Client: The target is the molybdopterin synthase sulfur carrier subunit from Bacillales.

Target sequence: MNKILFFAHLRDEVGEESVQLEVAGKTVAEVKAIVAEQYKVAKLDTAMTAINEEFAPNEEVIQDGDVIALIPPVSGG

Starting binder: SDDDDDDDDDSRRRRRIQRKFRKVLVLMIRLREGLKNPDRGVLELFDEAKDILEELLGDPDARPKADIFFDIVDDLQREFEARLARAAAQ

The two are predicted to dock like this:
């Protein structure tokens, strides 16, 4: 079980400040795709991601108990 | 590059910027948790985060990301102050 934290407008788009998902063994990219589909959030692939308070790339693999933070991307300016 | 000092300086500068953003990230997560039990001790963490972000805003390479993080911290601070005021009124 993993806790996913949403920052800024992502909280409004998801409708929750955080959620819990079973995503251990998936990559950050896969988690973003799952969240985007489940909560109807557009374009999470470019979101900044942290795992346990460290910035992580899309290729990083999630471990059980990891806390994942999703932060809006820079490309919006 | 024939002036390797510039390359080394850019690498050190980029690492310093990355370290500052990581510290802001840690503070943002702690501040977000602080909303659950607002107390005045958390106010210092907002000041710390904003001080770091003001340094980052002065760097053109960091400024776009720093703007986003600053807005996040500023929104959290307003939410925290509102919750702190509600707790004091009860």
């Amino acid at each position: 079980m993993n806790k996913i934290l949403f920052f800024a407008h992502l909280r409004d788009e998801v409708g929750e400040e955080s959620v819990q998902l079973e995503v251990a063994g998936k990559t950050v990219a896969e988690v973003k795709a799952i969240v985007a589909e489940q909560y109807k959030v557009a374009k999470l692939d470019t979101a900044m991601t942290a795992i346990n308070e460290e910035f992580a790339p899309n290729e990083e693999v999630i471990q059980d108990g990891d806390v994942i933070a999703l932060i809006p991307p820079v490309s919006g300016g | 590059s024939d002036d390797d000092d510039d390359d080394d300086d850019d690498s050190r500068r980029r690492r310093r910027i990355q370290r500052k953003f990581r510290k802001v990230l840690v503070l943002m997560i702690r501040l977000r948790e602080g909303l659950k039990n607002p107390d005045r001790g958390v106010l210092e963490l907002f000041d710390e985060a904003k001080d770091i972000l003001e340094e980052l805003l002065g760097d053109p390479d960091a400024r776009p990301k720093a703007d986003i993080f600053f807005d996040i911290v500023d929104d959290l601070q307003r939410e925290f102050e509102a919750r702190l005021a509600r707790a004091a009124a009860q």

Consultant: All structures and outcomes here are computed rather than measured, so real binding may differ.

Client: What happens with leucine in place of the binder's Lys65, glutamate in place of Asp67 and histidine in place of Ile68, all in helix 3?

Consultant: This mutant is a better predicted binder and becomes the running best. Ile68 touched only the target's Val74, whereas histidine lies along Pro72, Pro73 and Val74 and hydrogen-bonds to the Pro72 backbone. A polar ring plausibly suits this loop, with its greasy side chains and available backbone oxygens. Leu65 keeps the contact with the target's Met48 and adds Val74, while position 67 stays off the interface. No mutation can take sole credit.

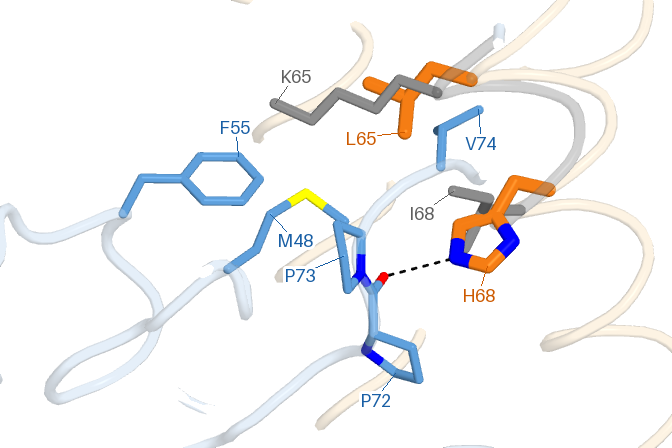
Histidine replacing Ile68 and leucine replacing Lys65 near the target's Met48 and Pro72 to Val74, with old side chains gray, new ones orange and target residues blue. Dashes in these pictures mark polar contacts in a single prediction; the text goes by what most predictions agree on, which may be fewer bonds.

Client: What about tyrosine in place of Glu33, in helix 1, and valine in place of His68?

Consultant: It is inferior to the running best by the score. Glu33 formed a salt bridge with the target's Lys3, which tyrosine only grazes. Valine retains the target's Val74 but loses both prolines and the backbone hydrogen bond, a likely cost.

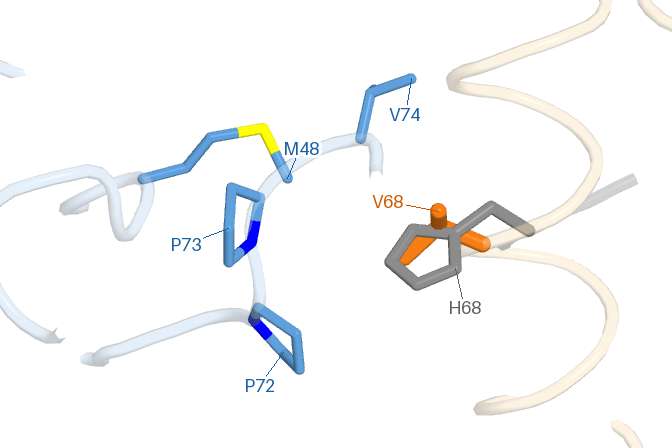
Valine replacing His68, with the target's Pro72, Pro73 and Val74.

Client: And tryptophan in place of both Leu25 and Arg32, in helix 1?

Consultant: That is predicted to weaken binding greatly, and the binder has no reliable placement. Leu25 sat against the target's Ala50, Glu54 and Phe55, while Arg32 hydrogen-bonded to the backbone of the target's Phe6 and Glu17. Tryptophan may be too bulky at either site.

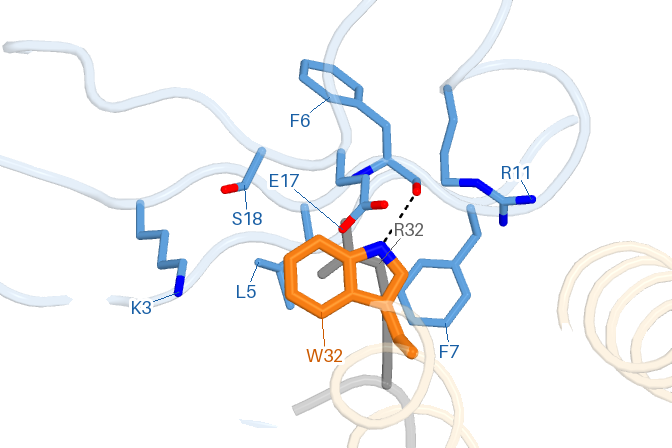
Tryptophan replacing Arg32, with the target's Phe6, Phe7 and Glu17.

Client: How does lysine in place of Met28 fare, with tryptophan in place of Arg83?

Consultant: The mutant is a much poorer predicted binder, with an uncertain position on the target. Met28, in helix 1, rested on the target's Phe7, and Arg83, in helix 3, paired with the target's Glu17. Putting a charge on a nonpolar patch and removing a salt bridge could each contribute.

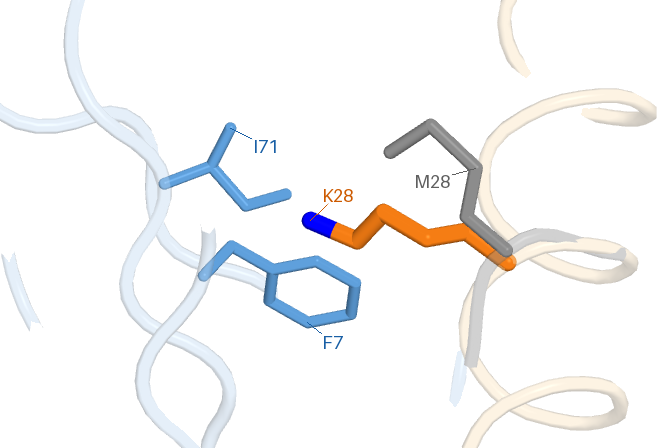
Lysine replacing Met28, overlaid on the earlier design's pose, near the target's Phe7 and Ile71.

Client: Suppose helix 1 has leucine in place of Arg22, isoleucine in place of Arg30 and lysine in place of Arg32?

Consultant: By the score it is far inferior, and no dependable complex emerges. Arg22 and Arg30 formed salt bridges with the target's Glu54 and Glu53, which nonpolar side chains cannot do. Lysine keeps the charge of Arg32 but lacks its flat, hydrogen-bonding end group. Their separate effects are unknown.

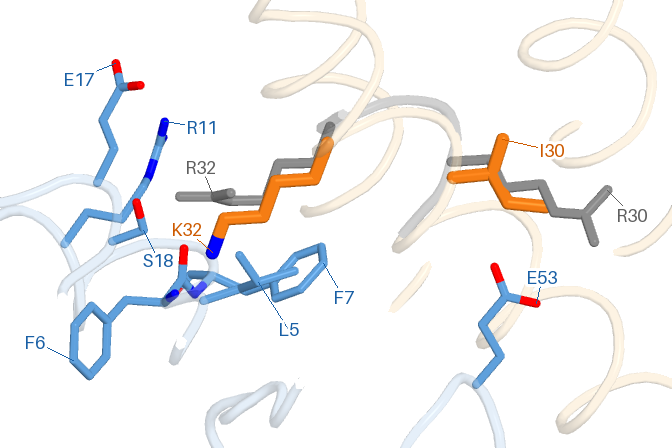
Lysine replacing Arg32 and isoleucine replacing Arg30, overlaid on the earlier design's pose, with the target's Phe6, Glu17 and Glu53.

Client: What does isoleucine in place of Leu27 do, with glutamine in place of Glu33?

Consultant: The pair is predicted to strengthen binding, making this the running best. Position 27 has no lasting contact either way. Glutamine trades the salt bridge to the target's Lys3 for contact with Leu5, so that bridge appears dispensable. The binder's Met28 also reaches the target's Ile71, and its Leu76 the target's Phe7. Added nonpolar contact may outweigh the losses, which include a hydrogen bond from the binder's Arg32.

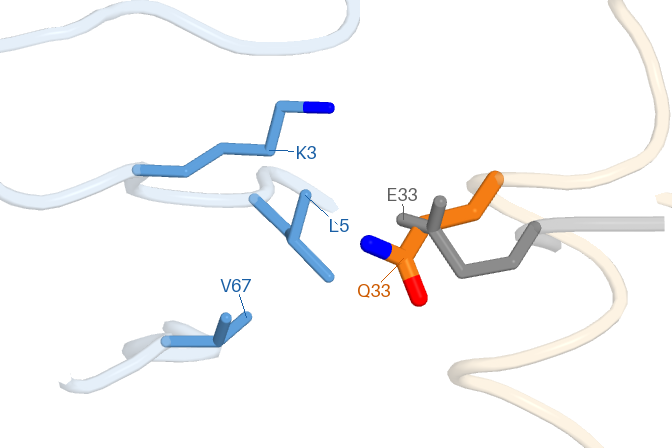
Glutamine replacing Glu33, with the target's Lys3, Leu5 and Val67.

Client: And phenylalanine in place of Ile29, in helix 1, with glycine in place of Asp51, in helix 2?

Consultant: This is a poorer predicted binder. Ile29 touched the target's Glu53 and Ala69, and phenylalanine adds Leu5, Phe7 and Ala50. However, the binder's Val26 and Arg30 lose the target's Glu53, so the ring may displace its neighbors. Position 51 is away from the interface, but glycine could loosen its helix.

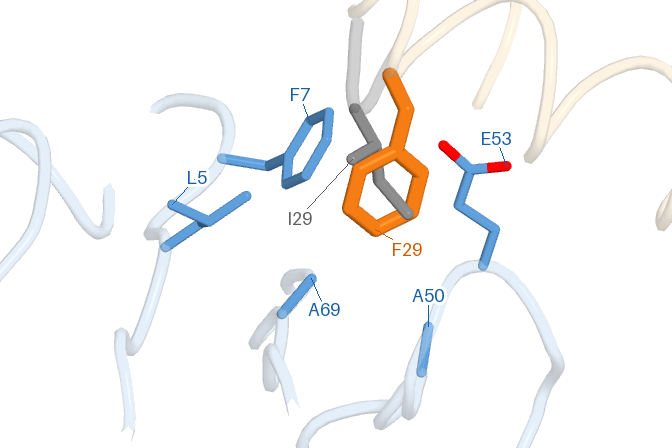
Phenylalanine replacing Ile29, among the target's Leu5, Phe7, Ala50, Glu53 and Ala69.

Client: What if phenylalanine in place of Ile29 comes with alanine in place of Val26 and valine in place of Glu79?

Consultant: Binding is predicted to weaken sharply. Ala26 still meets the target's Glu53, and the ring again spreads over more residues while the binder's Arg30 loses its salt bridge. In helix 3, valine removes the salt bridge from Glu79 to the target's Arg11. More contact at position 29 does not ensure a better fit.

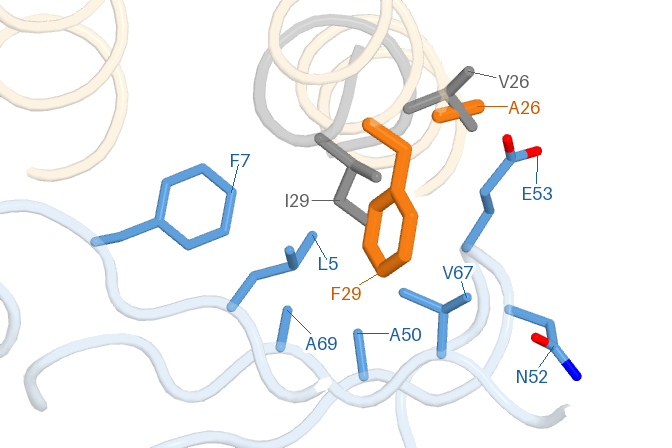
Phenylalanine replacing Ile29 and alanine replacing Val26, with the target's Leu5, Ala50, Glu53 and Val67.

Client: How about valine in place of Glu79 with glutamine in place of Asp61?

Consultant: The score makes it inferior. Position 61, in a loop, engages the target in neither form, so suspicion falls on Val79, which merely brushes the target's Arg11. Glutamate's attraction to that arginine seems to outweigh its closeness to the target's negative Glu17.

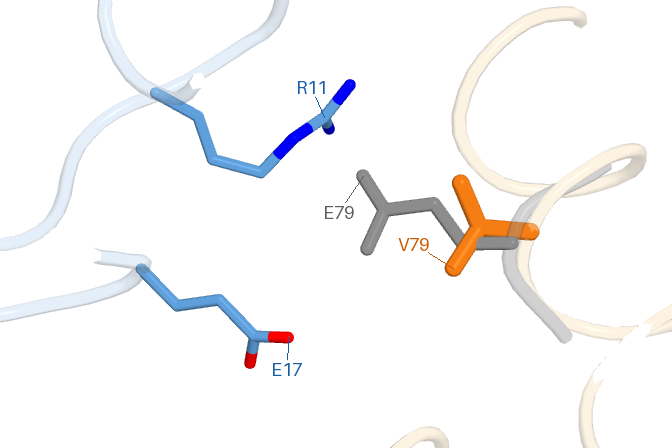
Valine replacing Glu79, with the target's Arg11 and Glu17.

Client: What comes of arginine in place of Val26 and histidine in place of Arg32?

Consultant: The mutant is superior by the score and is now the running best. Arg26 keeps the contact with the target's Glu53 and adds a salt bridge to Glu54. Like Arg32, histidine lies against the target's Leu5, Phe7 and Glu17 and hydrogen-bonds to the Phe6 backbone. It also restores the bond to the Glu17 backbone and, being mostly neutral, should ease repulsion from the target's Arg11. The binder's Leu35 and Lys36 now reach that glutamate too. Either mutation could drive the gain.

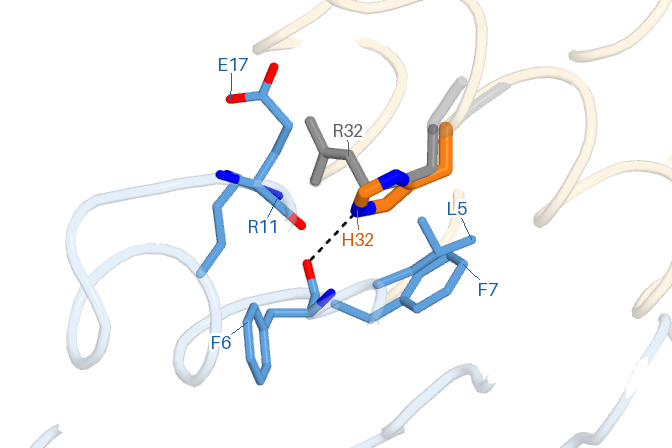
Histidine replacing Arg32, with the target's Leu5, Phe6, Phe7, Arg11 and Glu17.

Client: And methionine in place of Arg30 with phenylalanine in place of Leu35, both in helix 1?

Consultant: That gives a far poorer predicted binder. Position 30 only skims the target's Glu53, before and after. Phenylalanine loses most of leucine's contact with the target's Glu17, the binder's Lys36 also leaves that residue, and Arg26 switches its salt bridge from the target's Glu54 to Glu53. These shifts do not readily explain so large a drop.

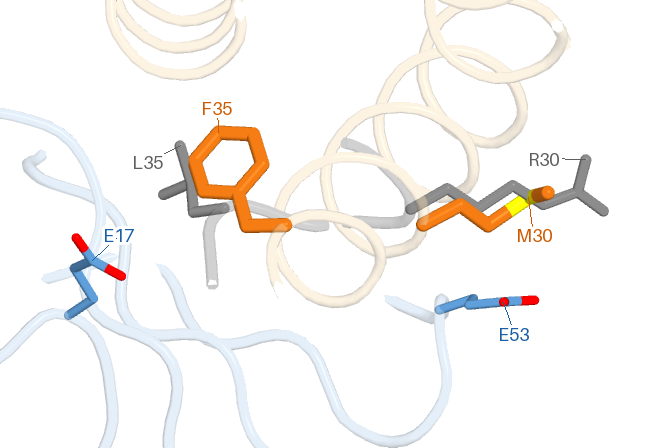
Phenylalanine replacing Leu35 and methionine replacing Arg30, with the target's Glu17 and Glu53.

Client: What about leucine in place of Phe69 and serine in place of Arg83, in helix 3?

Consultant: They are predicted to weaken binding. Phe69 covered the target's Met48 and Phe55, which the smaller leucine scarcely reaches, and serine cannot keep the salt bridge to the target's Glu17. Either loss could matter.

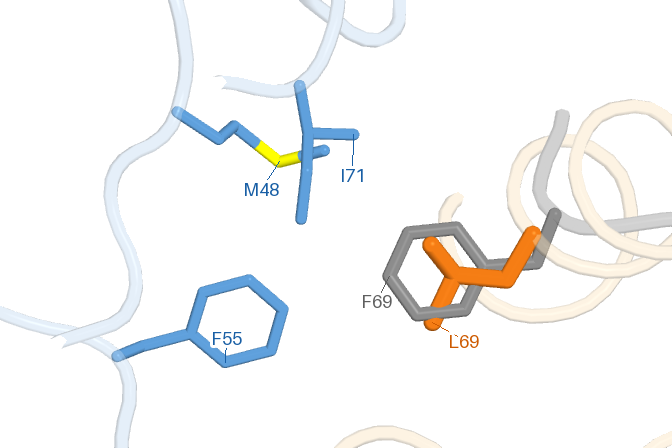
Leucine replacing Phe69, with the target's Met48, Phe55 and Ile71.

Client: Suppose arginine goes in place of both Leu25 and the loop residue Lys36?

Consultant: The result is inferior by the score. Arg25 hydrogen-bonds to the backbone of the target's Glu53 and still touches Phe55, but gives up leucine's contacts with Ala50 and Glu54. A compact nonpolar side chain probably fits better here. Arg36 loses lysine's contact with the target's Glu17 and sits near the similarly charged Lys3.

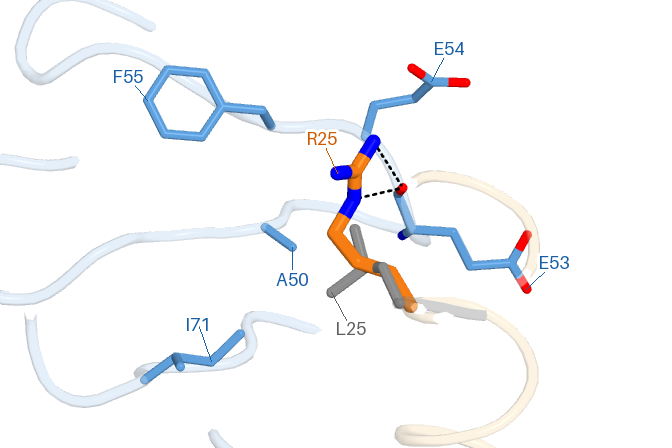
Arginine replacing Leu25, with the target's Ala50, Glu53, Glu54 and Phe55.

Client: How do isoleucine in place of Arg26, asparagine in place of His32 and arginine in place of Leu35 fare?

Consultant: Together they make a much poorer predicted binder. Ile26 cannot pair with the target's Glu54. Asn32 keeps only the target's Phe7 and loses both backbone hydrogen bonds. Arg35 gains a salt bridge to the target's Glu17 but approaches the positive Arg11, and the binder's Arg83 loses its own bridge to that glutamate.

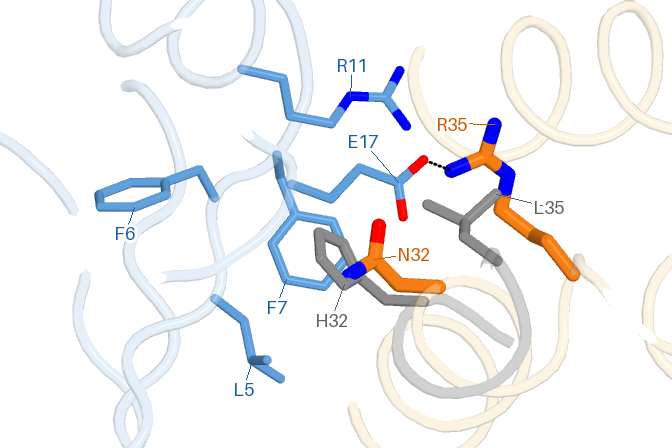
Asparagine replacing His32 and arginine replacing Leu35, with the target's Phe7, Arg11 and Glu17.

Client: And phenylalanine in place of Pro64 with alanine in place of His68, in helix 3?

Consultant: Predicted binding weakens. Pro64 was only marginally in contact with the target's Val74, and phenylalanine finds no lasting partner. Alanine keeps Val74 but loses histidine's contacts and backbone hydrogen bonds with the target's Pro72 and Pro73. This echoes valine at 68, suggesting that the polar ring matters.

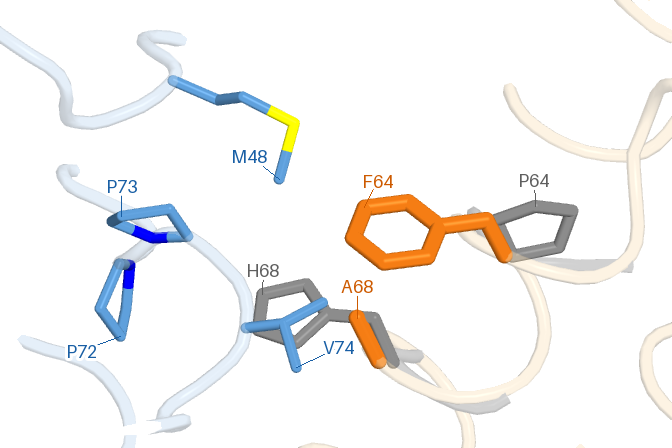
Alanine replacing His68 and phenylalanine replacing Pro64, with the target's Pro72, Pro73 and Val74.

Client: What happens with threonine in place of His32 and glutamine in place of Leu35?

Consultant: The mutant is greatly inferior by the score. Threonine makes only glancing contact with the target's Leu5, Phe7 and Glu17 and, like asparagine, seems too short for the backbone hydrogen bonds. Gln35 exchanges contact with Glu17 for a hydrogen bond to the target's Arg11, while the binder's Asp75 and Glu79 lose their hold on that arginine.

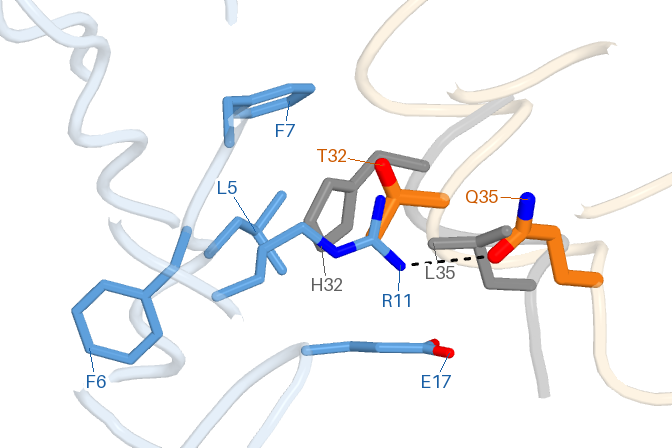
Threonine replacing His32 and glutamine replacing Leu35, with the target's Phe6, Arg11 and Glu17.

Client: What about lysine in place of Arg22, histidine in place of Ile29 and tyrosine in place of Leu65?

Consultant: It is a poorer predicted binder. Lys22 touches the target's Glu53, where arginine had grazed Glu54, and Tyr65 keeps the target's Met48 and adds Val74. His29 abandons the target's Phe7, Glu53 and Ala69 for Leu5 and Val67, again hinting that a ring sits less well here than isoleucine.

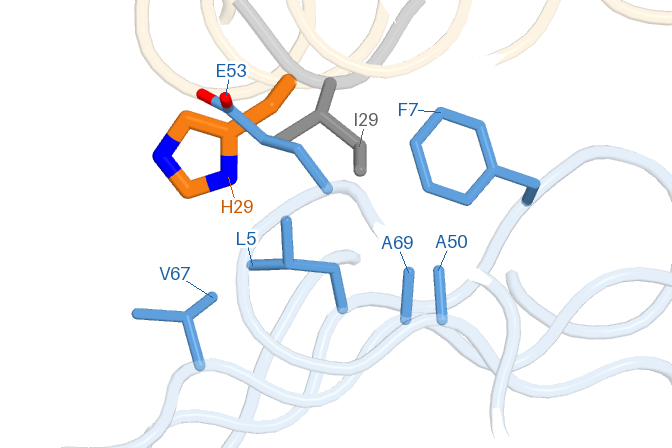
Histidine replacing Ile29, with the target's Leu5, Phe7, Glu53, Val67 and Ala69.

Client: And valine in place of Ile29, alanine in place of Leu65 and serine in place of Glu79?

Consultant: These are predicted to weaken binding substantially. Valine keeps the target's Glu53 but loses Phe7 and Ala69, and alanine no longer reaches the target's Met48. Serine hydrogen-bonds to the target's Arg11 but lacks glutamate's charge. Shrinking all three probably leaves the interface underfilled.

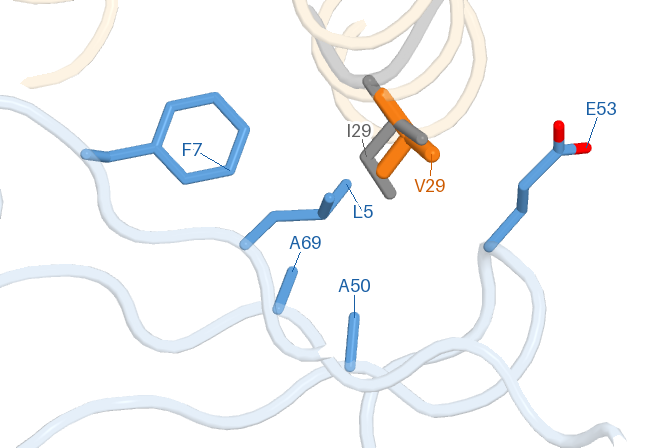
Valine replacing Ile29, with the target's Phe7, Glu53 and Ala69.

Client: Which design is best overall?

Consultant: The one carrying Arg26, Ile27, His32, Gln33, Leu65, Glu67 and His68. It is a far better predicted binder than the start, and its interface is modelled with confidence.

Final sequence: SDDDDDDDDDSRRRRRIQRKFRKVLRIMIRLHQGLKNPDRGVLELFDEAKDILEELLGDPDARPLAEHFFDIVDDLQREFEARLARAAAQ

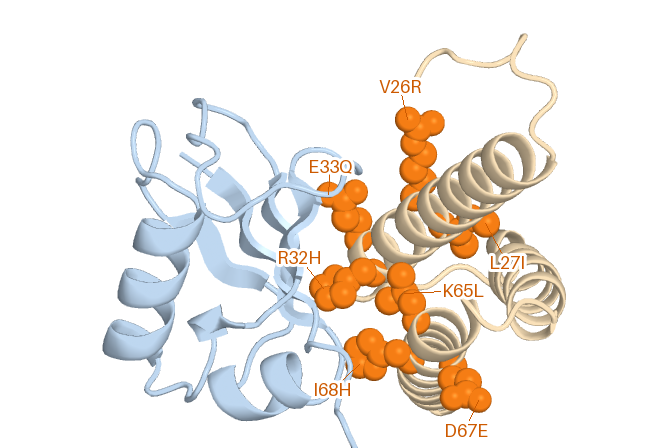
The final complex, with the target pale blue, the binder pale orange and side chains that differ from the start as orange spheres.

Client: What does this target want from a binder?

Consultant: The predictions favor a nonpolar center supplied by helices 1 and 3, though the mutations came in groups and individual roles are inferred. The binder's Leu25, Met28, Ile29, Leu65, Phe69 and Ile72 cover the target's Phe7, Met48, Ala50, Phe55 and Ala69. Histidines at binder positions 32 and 68 combine close contact with hydrogen bonds to the target's backbone. Around them, the favored pairings are the binder's Arg26 with the target's Glu54, Arg83 and Leu35 with the target's Glu17, and Asp75 and Glu79 with the target's Arg11.

The predictions argue against charge or great bulk at binder position 25, charge at 28, rings or a smaller side chain at 29, short side chains at 32 and 68, and shrinking 65 or 69. They also discourage removing the acid at 79 or placing positive charge near the target's Arg11 and Lys3.